# Changes to an antibody Fv against UPF0147 protein HA237_03440

The target was the archaeal UPF0147 protein HA237_03440: MTKGKKDEKDEAIEYAVELMDGVVEDTGVPRNIRKSVDDAKQKVLDESEPKNVRVTTAIYILDDVSKDINIPAHTRTEIWQIISDLEAIREKAK

The starting Fv, with heavy (HC) and light (LC) chains each numbered sequentially: VH: QVQLVQSGAEVKKPGASVKVSCKASGYTFTSYYMHWVRQAPGQGLEWVGWILPEFGLTFYAQKFRGRVTMTRDTSISTAYMELSRLRSDDTAVYYCAREMRRGKVPTWALDPWGRGTLVTVSS VL: QAVLTQPPSVSGAPGQRVTISCTGSSSNTRLGDGVHWYQQLPGTAPKLLIYEVNKRPSGVPDRFSGSKSGTSASLAITGLQAEDEADYYCQSIDYKDPSIVFGGGTQLTVL

Structure prediction before any mutation:
Amino acid sequence: MTKGKKDEKDEAIEYAVELMDGVVEDTGVPRNIRKSVDDAKQKVLDESEPKNVRVTTAIYILDDVSKDINIPAHTRTEIWQIISDLEAIREKAK
Amino acid sequence: QVQLVQSGAEVKKPGASVKVSCKASGYTFTSYYMHWVRQAPGQGLEWVGWILPEFGLTFYAQKFRGRVTMTRDTSISTAYMELSRLRSDDTAVYYCAREMRRGKVPTWALDPWGRGTLVTVSS
Amino acid sequence: QAVLTQPPSVSGAPGQRVTISCTGSSSNTRLGDGVHWYQQLPGTAPKLLIYEVNKRPSGVPDRFSGSKSGTSASLAITGLQAEDEADYYCQSIDYKDPSIVFGGGTQLTVL
């Protein structure tokens, strides 16, 4: 039971990074928004911090991005999914 | 083509648990978020949570945290929802419903839906 | 927690136009980005009718349409038919705690 839980959490982080890459690489997204999502990605990947700190920091960055009035509608939906996935990962870490 | 086939109706007593199944066919089961939604008799729709089958990652509506567990078996393309410590107000039809697009192109729209599983909780 | 308000019932005669409103009750609800509509015929599962405000899935007749204005979304049904008698639900996302929120439902009666 618990063994598969740890493996699933690591792969879920990689999936979240893939979703963030989709935003970062989308030239239809304003540059400031792509930069902020890239910042969130770098926080998730920063293995010098505990996993819960990495995920929590990324959620805060992405929450601020989601409130930007210049964000395209489809990108906001993607960011909501990323936040939801990261929150799910954080809850399992408790 | 795309089908979600749910397990049959269940009758339970208060305090028991129930596990509803949802077998998927006609698409790549692991690539789409699966949601669970319930509807009490004569009432509206209430979202329970989602599972991403590829990783077993789950997110539950706040009301159900601590009582609901969502799982899956990817070898038979089947999702499960288990609800514990049942009360009479848990009597409802429980639906599984797939996100309409793959998880990498999220819409949060649900299509298709299973036919539902009636769970009756009575003393 | 976000709430989506719909009228409990609407009615119309065959051939008429009816509309069903869906109004967000807080700033946490962004109706313009992801409002979806479901039709539930008596005794059946809900069926996706409109997604992303105004898009129709394959097989949904063009007499069903969606729109938005401010914190409200609207489903319009023109050329009303007896088979349209059903419950209709709007759906959005609670922005603050990303989760699905459904409206309370609207019962459409065809006279």

All structures and binding outcomes here were computed, and none was checked by experiment.

## HC P106K

Here's the deal with HC P106K: it was predicted to bind far worse than the starting design. In CDR-H3, HC Pro106 had rested against target Glu78 and Gln81. Lysine might have paired with the glutamate, but the variant could not be placed reliably. The loop may have needed proline's rigidity or compact shape.

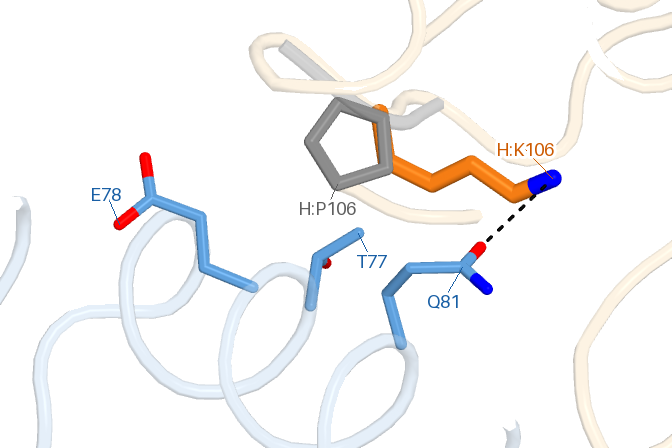
HC P106K is shown with the old side chain in gray, the new one in orange, and target Thr77, Glu78 and Gln81 in blue. Only one of the repeated predictions is pictured each time, with dashes for its possible hydrogen bonds; some don't hold up in repeat predictions, and the text doesn't count them.

## LC D33Y

LC D33Y came out weaker in predicted binding than the working design, still the starting Fv. LC Asp33 in CDR-L1 had touched target Ala73 and Arg76, forming a salt bridge with the arginine. Tyrosine kept both neighbors but gave up the charge pair, which probably outweighed a new backbone hydrogen bond between HC Pro106 and target Thr77.

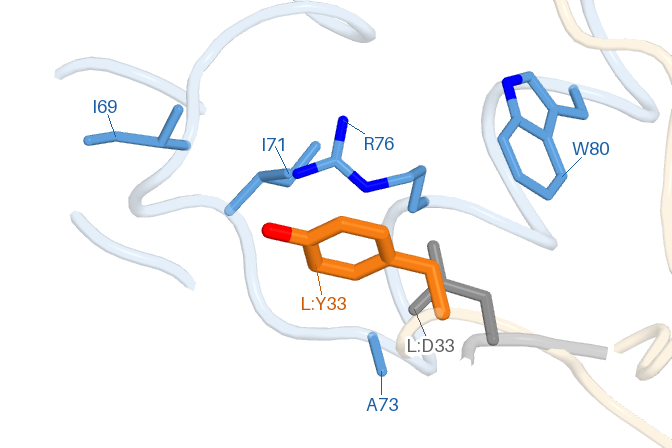
LC D33Y is shown near target Ala73, Arg76 and Trp80.

## HC G56D

For HC G56D, predicted affinity rose, and this variant became the working design. The CDR-H2 glycine had only grazed target Glu8 and Lys92. Aspartate made both a salt bridge and a backbone hydrogen bond with that lysine, while HC Phe59 picked up contact with target Ser84. Giving a positive charge at the interface's edge a partner was the likely benefit.

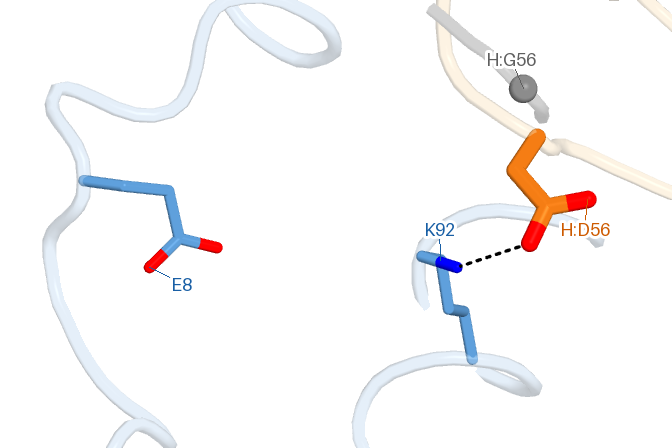
HC G56D is shown with target Glu8 and Lys92.

## HC F55N and LC D33F

Against the working design, HC F55N with LC D33F lost heavily on predicted binding. HC Phe55 in CDR-H2 had covered target Glu11, Ala12 and Tyr15. LC Asp33, in the updated working model, touched target Ala73 and hydrogen-bonded to the backbone of His74. The variant gave no dependable binding geometry. Removing a ring from one patch or adding one at the other could have been responsible.

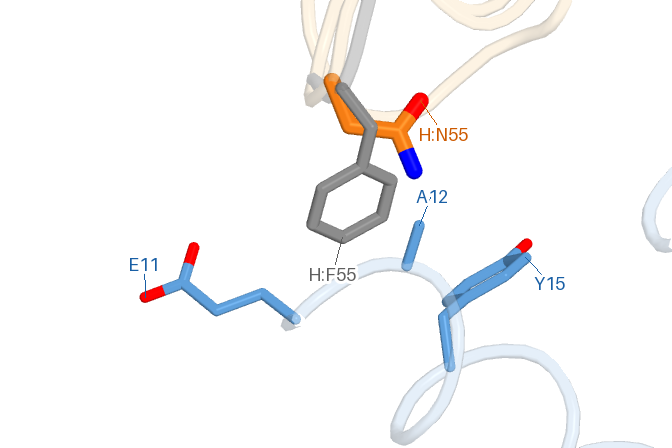
HC F55N is overlaid on the earlier design's pose beside target Glu11, Ala12 and Tyr15.

## HC L57R

As for HC L57R, modelled binding suffered badly. HC Leu57 in CDR-H2 had nestled among target Ala12, Ala88 and Ile89. No trustworthy pose emerged with arginine, plausibly because a long, charged side chain suited neither the size nor the chemistry of this small hydrophobic patch.

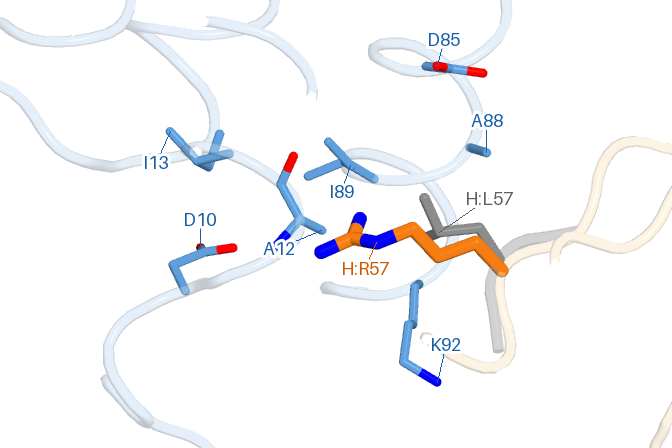
HC L57R is overlaid on the earlier design's pose near target Ala12, Asp85, Ala88 and Ile89.

## HC Y33H

The story with HC Y33H was that it was predicted to bind worse. HC Tyr33 in CDR-H1 had both packed against and hydrogen-bonded to target Gln81 and Asp85. Histidine kept the hydrogen bonds but lost the packing.

Backbone hydrogen bonds also disappeared between HC Asp56 and target Lys92, and from HC Gly103 and HC Lys104 to target Tyr15. HC Pro106 gained contact with target Thr77, and LC Asp33 regained its salt bridge to target Arg76, so the smaller ring may have shifted how the whole Fv sat.

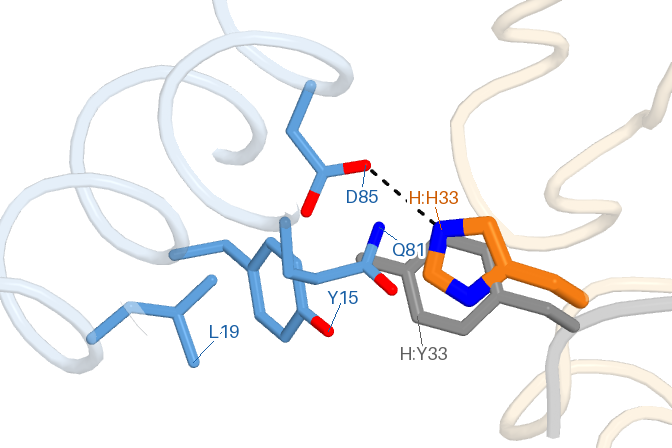
HC Y33H is shown with target Tyr15, Leu19, Gln81 and Asp85.

## HC L57W

When evaluated, HC L57W was predicted to bind much more weakly than the working design. Leucine's fit against target Ala12, Ala88 and Ile89 gave way to an uncertain pose. Since hydrophobic tryptophan fared poorly just as arginine had, limited room was a better shared explanation than charge.

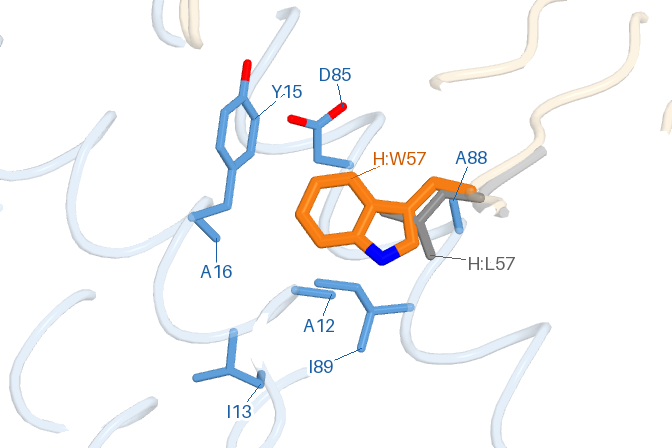
HC L57W is overlaid on the earlier design's pose near target Ala12, Tyr15, Ala88 and Ile89.

## LC P98L

With LC P98L, computed affinity rose, and the change joined HC G56D in the working design. In CDR-L3, proline had packed only against target Ile83, whereas leucine reached Trp80, Ile83 and Ser84. Those residues lay along one face of a target helix, and the longer, branched side chain probably helped by covering more of it.

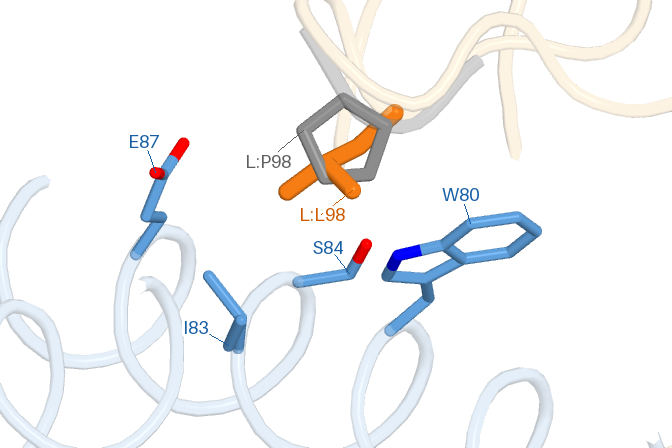
LC P98L is shown with target Trp80, Ile83, Ser84 and Glu87.

## HC Y33R

Against the working design, HC Y33R lost on predicted binding. Arginine stayed against target Gln81 and formed a salt bridge with Asp85, replacing tyrosine's packing and hydrogen bonds to both. HC Val105 gained contact with target Glu78, but HC Trp50 lost target Asp85 and HC Lys104 lost target Leu19. A complementary charge apparently could not make up for the ring's fit.

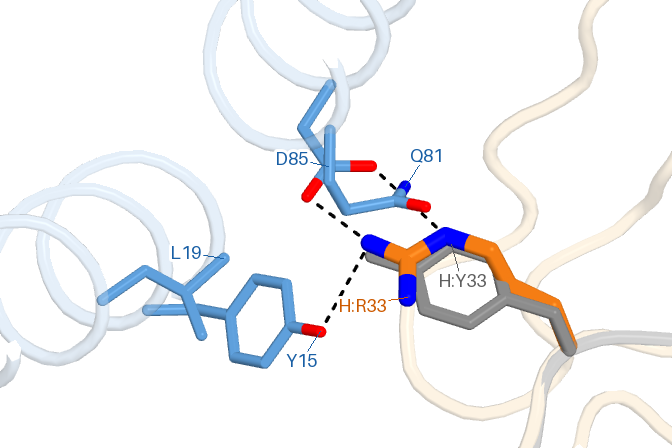
HC Y33R is shown beside target Tyr15, Leu19, Gln81 and Asp85.

## HC Y33N and LC I93L

In the case of HC Y33N with LC I93L, predicted binding suffered. The short asparagine hardly reached target Gln81, and both it and HC Trp50 lost their packing against target Asp85. In CDR-L3, LC Leu93 touched target Trp80 just as isoleucine had. The contacts pointed toward the HC change, although neither was tested alone.

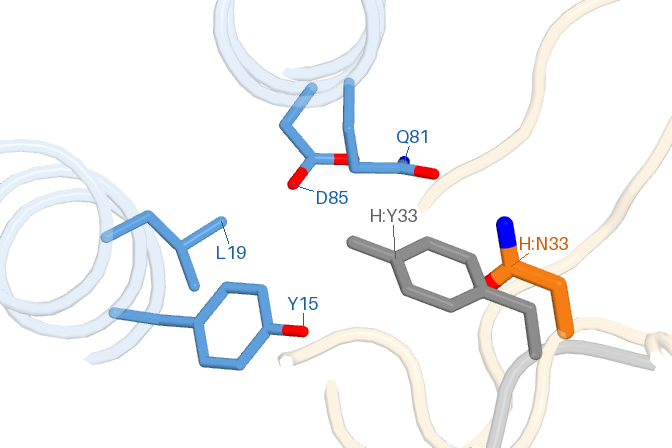
HC Y33N is shown near target Tyr15, Leu19, Gln81 and Asp85.

## LC I93T

Here's how LC I93T went: it was predicted to bind about the same, so the working design kept isoleucine. Both side chains rested against target Trp80. Threonine is smaller and more polar but shares isoleucine's branching near the backbone, which seemed enough for this contact.

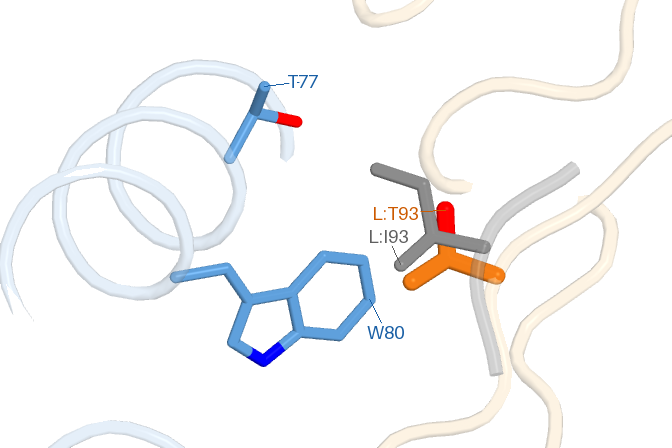
LC I93T is shown with target Thr77 and Trp80.

## HC W50H

HC W50H came back with weaker modelled binding than the working design. In CDR-H2, HC Trp50 had lain across target Ser84 and Asp85, while histidine offered just a hydrogen bond to the serine. HC Tyr33 also lost packing against target Asp85, and HC Leu57 traded target Ala12 and Ile89 for that aspartate. The broad indole may therefore have helped position its neighbors.

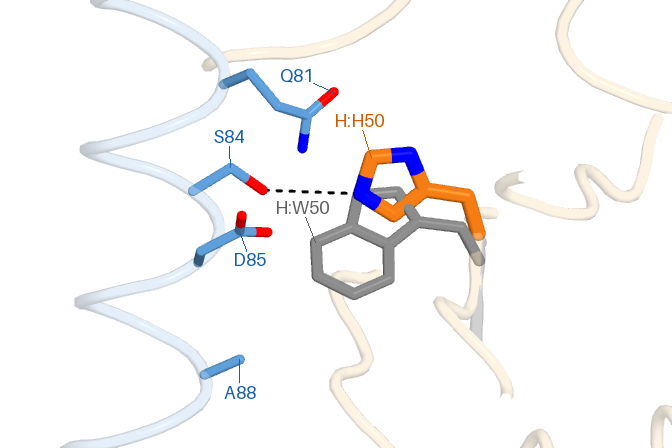
HC W50H is shown with target Gln81, Ser84, Asp85 and Ala88.

## HC W50S and HC F55M

For HC W50S with HC F55M, predicted affinity fell sharply. The pair removed two aromatic surfaces from CDR-H2, the tryptophan on target Ser84 and Asp85 and the phenylalanine on target Glu11, Ala12 and Tyr15. No convincing complex resulted. Tiny serine and flexible methionine presumably replaced those flat surfaces poorly, but their separate costs remained unknown.

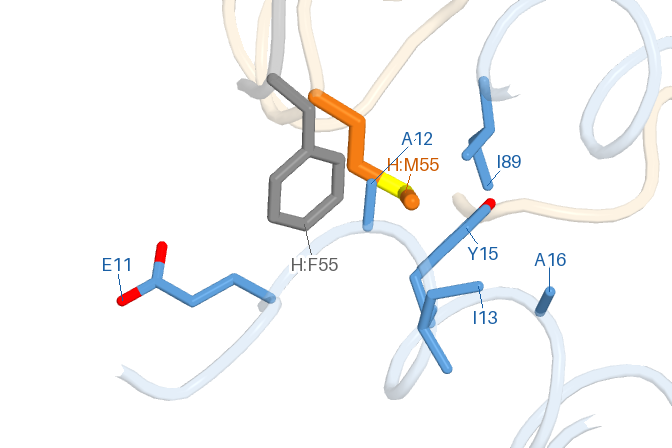
HC F55M is overlaid on the earlier design's pose near target Glu11, Ala12 and Tyr15.

## LC D33I

Compared with the working design, LC D33I lost by a wide margin on predicted binding. By then LC Asp33 touched only target Ala73, and the isoleucine variant had no reliable placement, so the contacts did not explain the size of the drop. Together with the earlier changes here, it suggested a preference for a small polar residue over hydrophobic bulk.

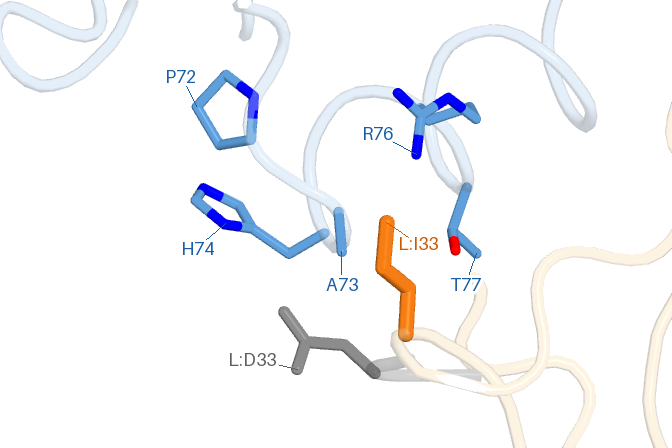
LC D33I is overlaid on the earlier design's pose beside target Ala73, His74 and Arg76.

## HC W108Q and LC Y95F

As for HC W108Q with LC Y95F, predicted binding improved, and both changes entered the working design. In CDR-H3, glutamine kept tryptophan's hydrogen bond to target Gln81 but packed against Trp80 instead of Gln81 and Ser84. In CDR-L3, tyrosine had touched only target Trp80, whereas phenylalanine reached Ser66, Arg76, Ile79, Trp80 and Ile83.

Target Trp80 also gained a backbone hydrogen bond with LC Asp94 and contact with LC Ile100. In exchange, HC Tyr33 lost its hydrogen bond to target Gln81, HC Phe59 lost target Ser84, and HC Lys104 lost target Leu19. Dropping the hydroxyl may have let the ring settle into nonpolar surroundings while glutamine made room, but neither change could be credited alone.

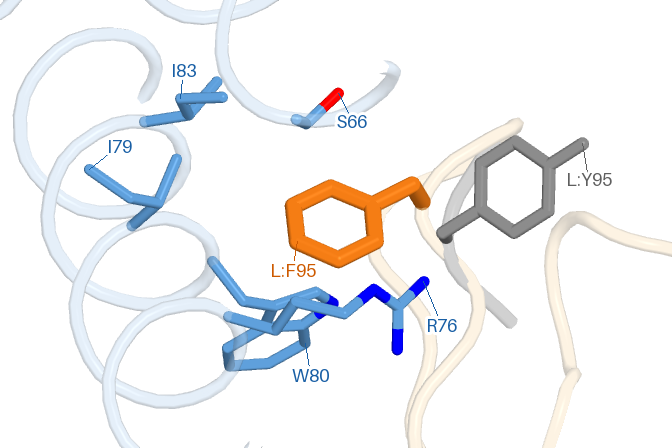
LC Y95F is shown with target Ser66, Arg76, Ile79, Trp80 and Ile83.

## HC Q108Y and LC F95T

The deal with HC Q108Y plus LC F95T was worse predicted binding. HC Tyr108 left target Trp80 for Thr77 and Gln81, hydrogen-bonding to the latter's backbone. LC Thr95 kept only target Trp80 from phenylalanine's broad patch. Backbone hydrogen bonds to target Tyr15 and Trp80 disappeared too, although HC Phe59 regained target Ser84 and LC Asp33 again paired with target Arg76. A looser fit around the target's tryptophan was a plausible joint effect.

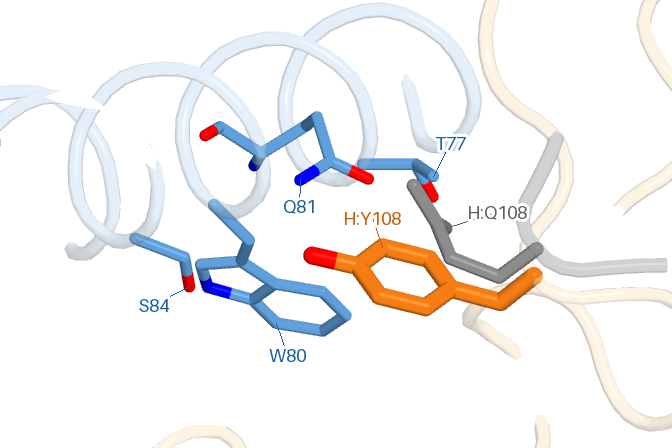
HC Q108Y is shown with target Thr77, Trp80, Gln81 and Ser84.

## HC Y33F

Once evaluated, HC Y33F was predicted to bind far more weakly than the working design. Tyrosine had lain against target Gln81 and Asp85 and hydrogen-bonded to the aspartate. Removing only its hydroxyl left no credible pose. That suggested the ring alone was insufficient, perhaps because it would cover a carboxylate without offering it a partner.

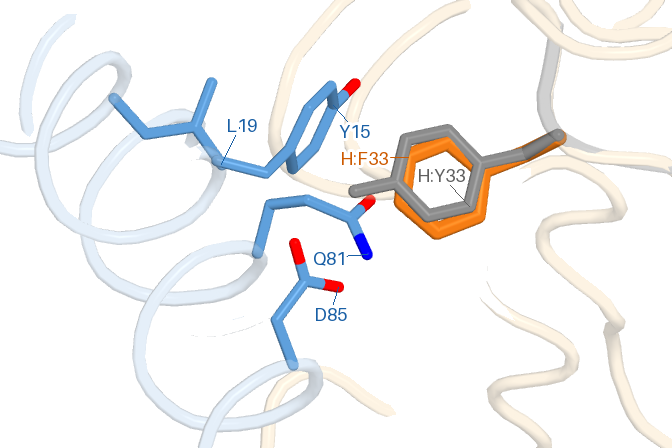
HC Y33F is overlaid on the earlier design's pose near target Tyr15, Leu19, Gln81 and Asp85.

## The final design: HC G56D, HC W108Q, LC Y95F and LC P98L

The best design carried these four changes, had a confidently modelled interface, and was predicted to bind far better than the start.

Its sequence was: VH: QVQLVQSGAEVKKPGASVKVSCKASGYTFTSYYMHWVRQAPGQGLEWVGWILPEFDLTFYAQKFRGRVTMTRDTSISTAYMELSRLRSDDTAVYYCAREMRRGKVPTQALDPWGRGTLVTVSS VL: QAVLTQPPSVSGAPGQRVTISCTGSSSNTRLGDGVHWYQQLPGTAPKLLIYEVNKRPSGVPDRFSGSKSGTSASLAITGLQAEDEADYYCQSIDFKDLSIVFGGGTQLTVL

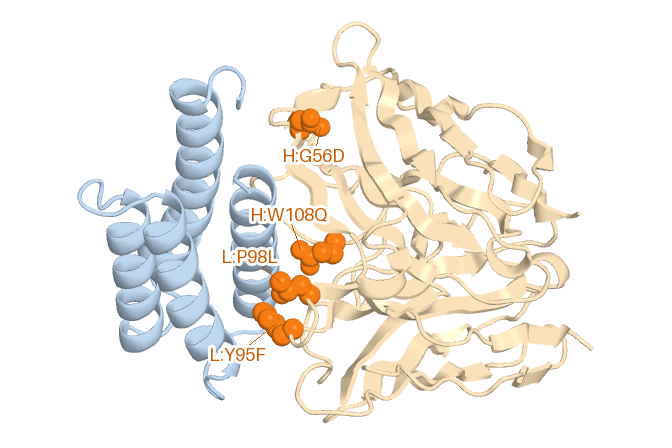
The final complex is shown with the target in pale blue, the binder in pale orange, and side chains that differ from the start as orange spheres.

## What the predictions favored against this target

Around target Trp80 and Ile83, the predictions favored nonpolar coverage from LC Leu98 and LC Phe95, the latter paired with HC Gln108 hydrogen-bonding to target Gln81. LC position 93 was more forgiving, accepting isoleucine or threonine.

At target Gln81, Ser84 and Asp85, they favored the broad ring of HC Trp50 and both the ring and hydroxyl of HC Tyr33. Nearby, they favored a medium-sized aliphatic residue at HC 57 against target Ala88 and Ile89, and an aspartate at HC 56 for target Lys92. HC Phe55 against target Tyr15 looked worth keeping, though it was only ever replaced alongside another change.

The predictions argued against oversized residues at HC 57, hydrophobic bulk at LC 33, smaller residues at HC 50, lysine in place of HC Pro106, and every tested replacement of HC Tyr33. A new salt bridge accompanied better predicted binding at a nearly unused position, but did not make up for displacing a well-fitted ring.